Q: The target is the ribonuclease P protein component from Phytoplasma: MKKKFIIKKDIDISNILKLKKSIGNPFFVLYYSKNKNQTHFKFALSIGKKYGKAYERNLIKRRLRMIIHEFHILIDFKISFVLVIKPKAKNLTFQQIKEDFFILLKKSNLII

The starting antibody Fv, numbered sequentially along each chain, is: VH: DVQLQESGPGLVKPSQSLSLTCTVTGYSSKSRAEWNWIRQFPGNKLEWMGYISSYGYISYNPSLKSRISITRDTSKNQFFLQLNSVTTEDTATYYCAIRIKRLFYWGQGTLVTVSA VL: DIVLTQSPTIMSVSPGEKVTLTCSASSSILEAFLYWYQQKPGSSPKVWIYSSSKLASGVPARFSGSGSGTSYSLTISSMEAEDAASYFCLQTFTAPYTFGGGTKLELK

Backbone model:
Amino acid sequence: MKKKFIIKKDIDISNILKLKKSIGNPFFVLYYSKNKNQTHFKFALSIGKKYGKAYERNLIKRRLRMIIHEFHILIDFKISFVLVIKPKAKNLTFQQIKEDFFILLKKSNLII
Amino acid sequence: DVQLQESGPGLVKPSQSLSLTCTVTGYSSKSRAEWNWIRQFPGNKLEWMGYISSYGYISYNPSLKSRISITRDTSKNQFFLQLNSVTTEDTATYYCAIRIKRLFYWGQGTLVTVSA
Amino acid sequence: DIVLTQSPTIMSVSPGEKVTLTCSASSSILEAFLYWYQQKPGSSPKVWIYSSSKLASGVPARFSGSGSGTSYSLTISSMEAEDAASYFCLQTFTAPYTFGGGTKLELK
């Protein structure tokens, strides 16, 4: 994903988390906010060390960035989201991650 | 109304390159879309060839690998297909198609025959 | 690649009969990415059903779509002469996007 889609500032991430607009499941929690002045969506991935080793954390992040890239045209451009990755997500295949993430976006009305 | 029109040569010799243009009206090339090329062979089988997105991302069918190139000119609201090293097996009707959200809008198609 | 299998290749149906066309995927896909197309000779394919069950604009209410996972269907509640056409499924869940081989629906 191009850097313009990545939330850079910690304050912006914190503000999204504070809104408590979220939908979760055993694998992920999706926090989001809307900004009508945005021209493209923005995102951040959050993962704790309890998930696994550094290479395992990097693998799930790479997979999620690939998935977000594949769905990039479908995601509402007014949305900024933070996806929290839970330890159980380590048990998912790439296809299962992709399916589960899309379902979260749909339930959150973030698909256009 | 979104409308797409394919244009280009209808006859190409083997080993040469096939080049097609899709002209889009009723939708801005700066707006979010996938711009696809799809072909239909004799016998009606359909094959997705690839797309370029409004963000410049490219996805190609692996069956076409290094033979295919999809590009765009946003100033003219056009996008292009180039298929190199064609054979008679590339004879097909070629469609451009734009995906906006979850709906596809197709051109009328143009027949390209690859023959000596 | 996800292979979409449509069988039979040709189906003949009497006016007024219920028609069910099937599309089987080689691996699970999300129903939001499953399309059905109708194509008549001399015309480009037209999107008929999107997101597995949603009718495109202008599609008669006698059409419906259903399915999940690896199994999808298009149903016509009562066959009419204008419904004779070829029908293709398409998945856009995983690149490369892939089409089924199609079913030609004929009026008896």

A: All structures and binding changes here are computed predictions, not measurements.

Q: What happens with heavy Y55Q and light F93D?

A: The mutant is predicted to bind far worse. Heavy Y55 in CDR-H2 originally rests against target F5, H72 and I73, and light F93 in CDR-L3 against target Q95, K98 and E99. Losing both rings may remove important packing, but the mutant has no reliable pose to confirm this.

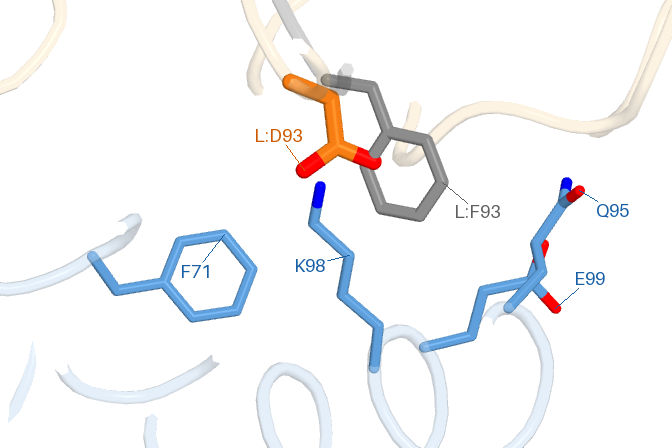
Light F93D overlaid on the starting pose near target Q95, K98 and E99, with the old side chain gray, the new one orange and target residues blue. In every panel, a dashed line is a polar contact in that particular model; the discussion ignores those that don't recur across predictions.

Q: And heavy S54Y with light S27D?

A: Predicted binding is about the same, so the start remains the current lead. Heavy S54 only grazes target I73, whereas tyrosine reaches target H72 and F77. Nearby, heavy Y55 gains a hydrogen bond to target H69 while heavy S53 loses its bond to target H72, possibly an even trade. Light position 27 skims target Q95 either way.

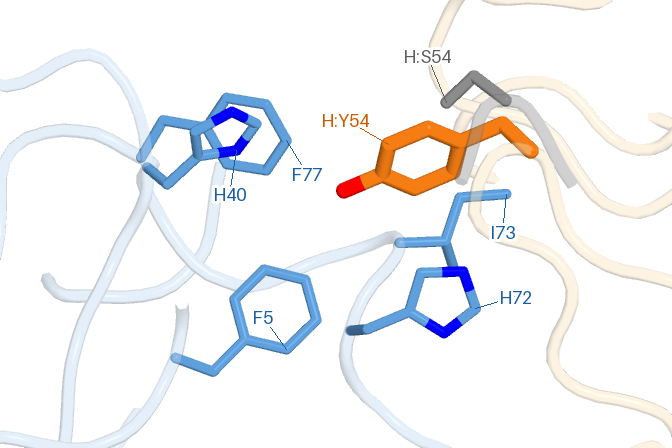
Heavy S54Y beside target H72, I73 and F77.

Q: How about heavy K101I and light L30F?

A: The predicted effect is neutral. Heavy position 101 in CDR-H3 meets target I112 with either side chain. In CDR-L1, phenylalanine keeps leucine's contacts with target E99 and F102 and adds I103, but hydrogen bonds lost from heavy R32 and S53 may offset that.

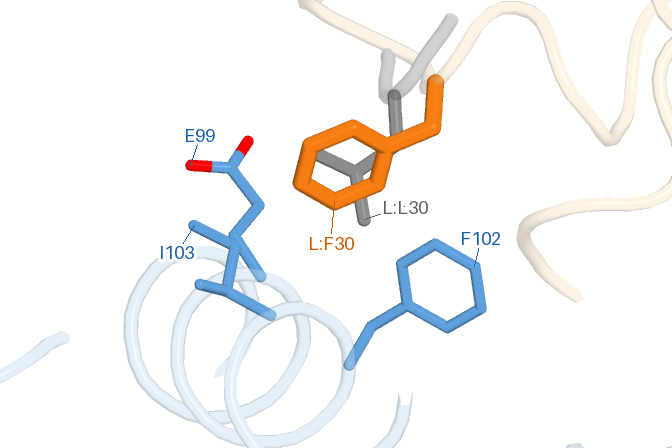
Light L30F with target E99, F102 and I103.

Q: What do heavy E34W and light L30R do?

A: They make a much poorer predicted binder. In the current lead, heavy E34 in CDR-H1 touches target I73, and light L30 lies against target E99 and F102. Tryptophan may be too bulky, or arginine too polar beside that phenylalanine, though the mutant cannot be placed with confidence.

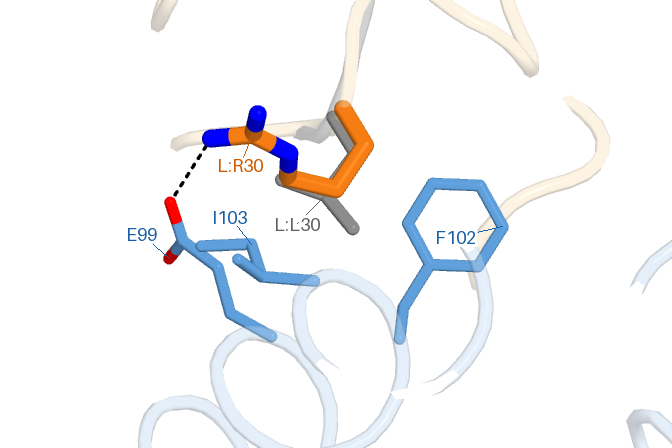
Light L30R near target E99, F102 and I103.

Q: What about heavy Y57T plus light F93W?

A: Predicted binding hardly moves. Threonine in CDR-H2 keeps contact with target H69 and H72 but loses tyrosine's hydrogen bond to the target K2 backbone. Tryptophan stays against target K98 and E99, reaches F71 and hydrogen-bonds to Q95, so another aromatic seems to fit there.

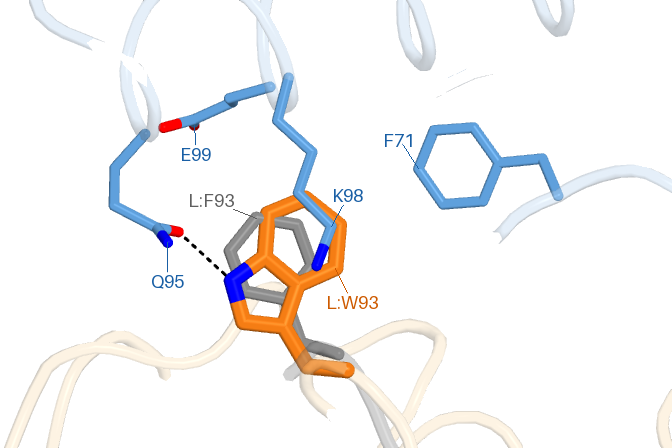
Light F93W among target F71, Q95, K98 and E99.

Q: How do heavy R32V and heavy Y57F fare?

A: They are predicted to boost binding, and this mutant becomes the current lead. Valine in CDR-H1 gives up arginine's hydrogen bonds to the backbone of target I73 and I75 but still sits against the hydrophobic I73 and F77. Phenylalanine loses the bond to target K2, yet now nestles against M1, K2 and F5 as well as H69 and H72. Heavy Y51 and S53 also gain packing against target H72. Nonpolar contact plausibly outweighs the lost bonds, though neither swap can be credited alone.

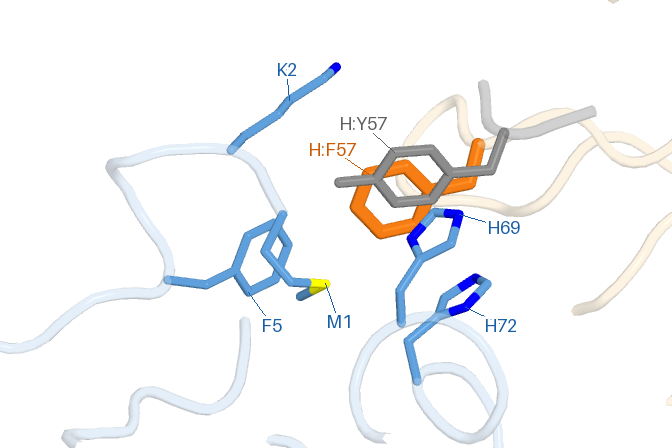
Heavy Y57F with target M1, K2, F5, H69 and H72.

Q: What comes of heavy F57P and light T94D?

A: The predicted effect is negative. Proline retains target F5, H69 and H72 but loses M1 and K2. In CDR-L3, aspartate turns threonine's hydrogen bond with target K98 into a salt bridge, while approaching the likewise negative target E70. Reduced packing, repulsion or both could be responsible.

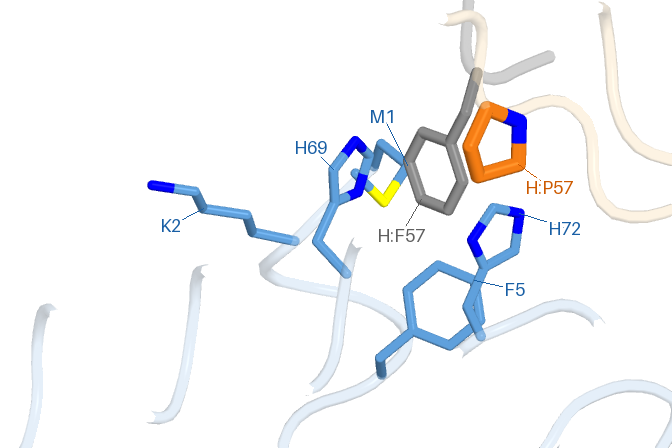
Heavy F57P beside target M1, K2, F5, H69 and H72.

Q: And heavy E34W with light F93E?

A: This mutant is predicted to bind much worse, and its placement is uncertain. The swaps alter residues that meet target I73 on the heavy side and target Q95 and K98 on the light. Both mutants carrying heavy W34 fare badly, as do both with an acid at light 93, perhaps repelled by target E99. The pairings leave the blame unresolved.

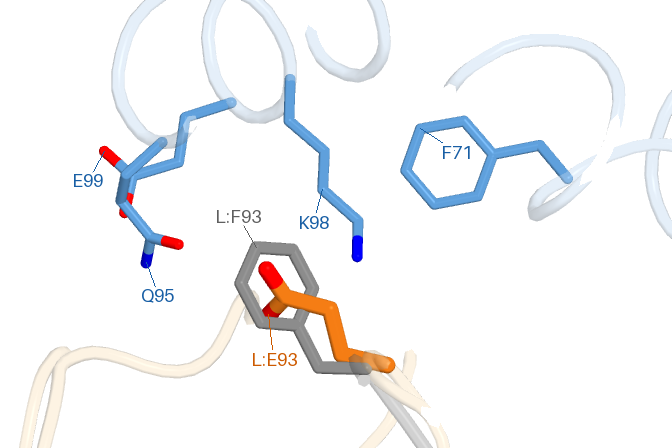
Light F93E overlaid on the current lead's pose, near target F71, Q95, K98 and E99.

Q: What about heavy K101R and heavy R102Q in CDR-H3?

A: Predicted binding is essentially unchanged. Arginine leans on target I112 as lysine does, while heavy 102 exchanges faint contact with target I111 and I112 for faint contact with L74. Neither swap is kept.

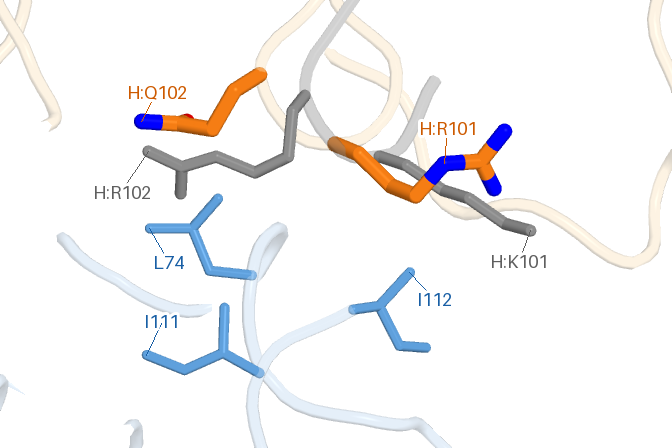
Heavy K101R and R102Q near target L74, I111 and I112.

Q: How does heavy V32A with heavy K101F compare?

A: It is a poorer predicted binder. Alanine loses target F77 and scarcely reaches I73, while phenylalanine simply preserves the contact with target I112. The shrunken side chain at heavy 32 looks the likelier cause.

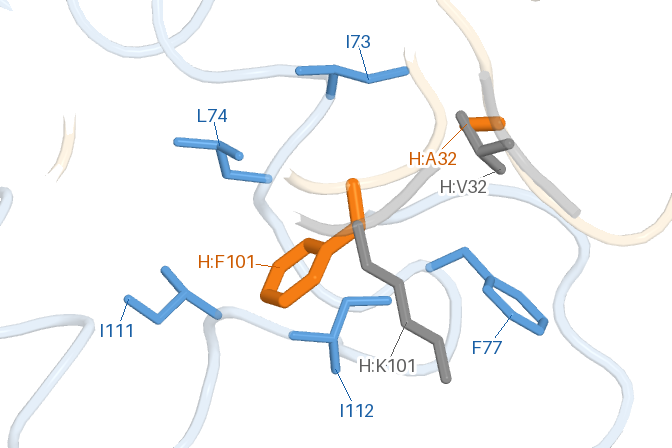
Heavy V32A and K101F with target I73, F77 and I112.

Q: And heavy Y55L with light T94Y?

A: The pair is predicted to diminish binding sharply. In the current lead, heavy Y55 sits among target F5, H40, F41 and H72, and light T94 hydrogen-bonds to target K98. Leucine may fit that cluster of rings poorly, or the new tyrosine may crowd its site. Without a dependable pose, both remain guesses.

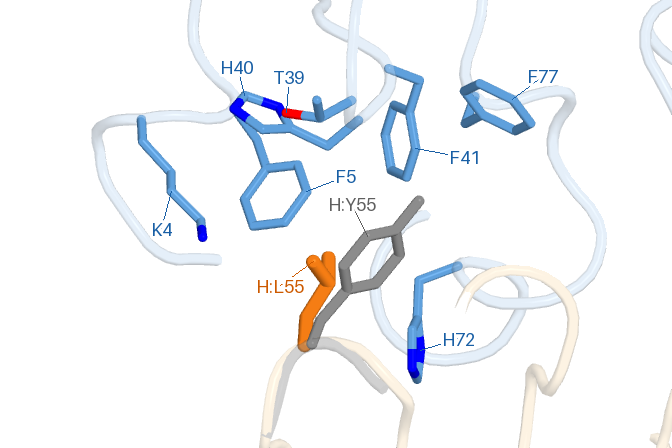
Heavy Y55L overlaid on the current lead's pose, among target F5, H40, F41 and H72.

Q: What happens with heavy V32M and heavy R102V?

A: The predicted effect is negligible. Methionine holds target I73 but not F77, and heavy Y55 picks up target I73. Heavy 102 goes from marginal contact to nothing consistent, suggesting it contributes little.

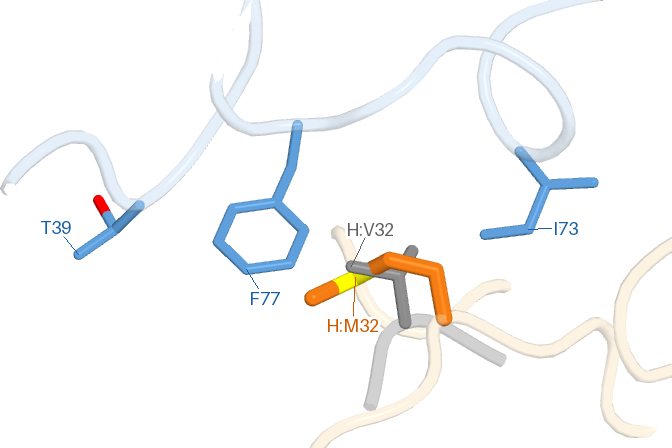
Heavy V32M near target T39, I73 and F77.

Q: How about heavy F57A and light A32V?

A: The mutant is predicted to bind worse. Alanine loses target M1, K2 and F5 and only brushes H69 and H72. Light 32 in CDR-L1 touches target F102 before and after, so the missing ring is the more plausible explanation.

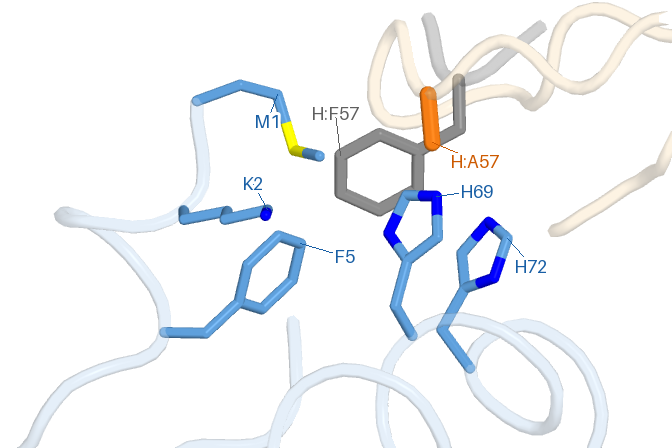
Heavy F57A with target M1, K2, F5, H69 and H72.

Q: What of heavy V32P with heavy R102Q?

A: Predicted binding stays level. Proline keeps target I73 and trades F77 for I112, apparently preserving enough nonpolar contact, and heavy Y55 again gains target I73. Glutamine remains peripheral, just grazing target L74.

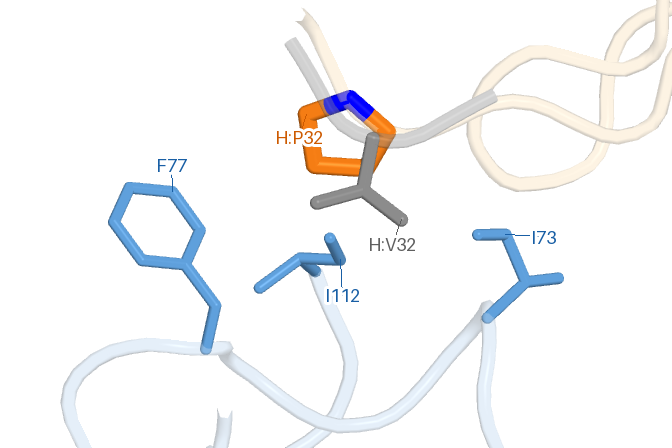
Heavy V32P beside target I73, F77 and I112.

Q: And heavy K101R with light A32F?

A: This is a better predicted binder and becomes the current lead. Where alanine meets only target F102, phenylalanine spans F102 and I111, both hydrophobic. Arginine keeps target I112, and heavy F57 slips off target K2. Since heavy K101R appears earlier in a neutral pair, the new ring probably supplies the gain, although it is never tested alone.

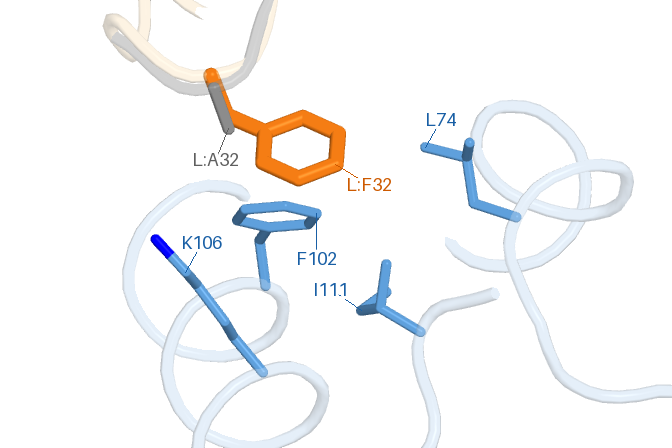
Light A32F among target L74, F102, K106 and I111.

Q: Which design is best overall?

A: The one carrying heavy R32V, Y57F and K101R with light A32F. It is predicted to bind far better than the start, with moderate confidence in its interface: VH: DVQLQESGPGLVKPSQSLSLTCTVTGYSSKSVAEWNWIRQFPGNKLEWMGYISSYGFISYNPSLKSRISITRDTSKNQFFLQLNSVTTEDTATYYCAIRIRRLFYWGQGTLVTVSA VL: DIVLTQSPTIMSVSPGEKVTLTCSASSSILEFFLYWYQQKPGSSPKVWIYSSSKLASGVPARFSGSGSGTSYSLTISSMEAEDAASYFCLQTFTAPYTFGGGTKLELK

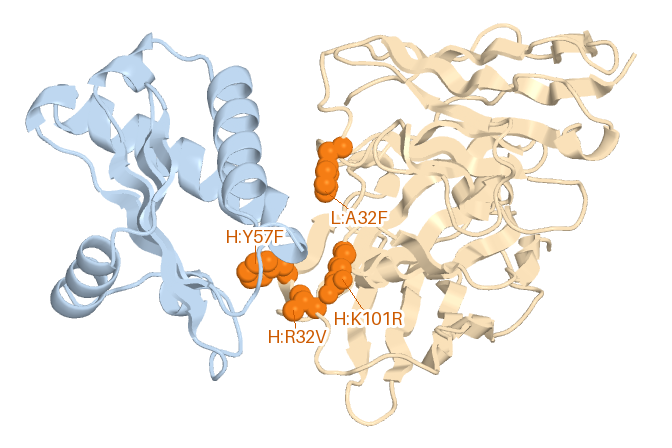
The final complex, with the target pale blue, the binder pale orange and side chains that differ from the start as orange spheres.

Q: What does this target want from a binder?

A: The predictions favor broad nonpolar contact, though paired swaps make each preference an inference. Aromatic rings suit heavy 55 and 57, around target F5 and H72, as well as light 32, against target F102 and I111, and light 93, along target Q95 and K98. Heavy 32 appears to need a nonpolar side chain larger than alanine against target I73.

The best design also retains light L30 and F33 against target F102, plus hydrogen bonds from heavy S53 to target H72 and light T94 to target K98. Heavy 101 and 102 seem tolerant of change.

The predictions argue against tryptophan at heavy 34, acids at light 93, aspartate or tyrosine at light 94, and removing the rings of heavy Y55 or F57.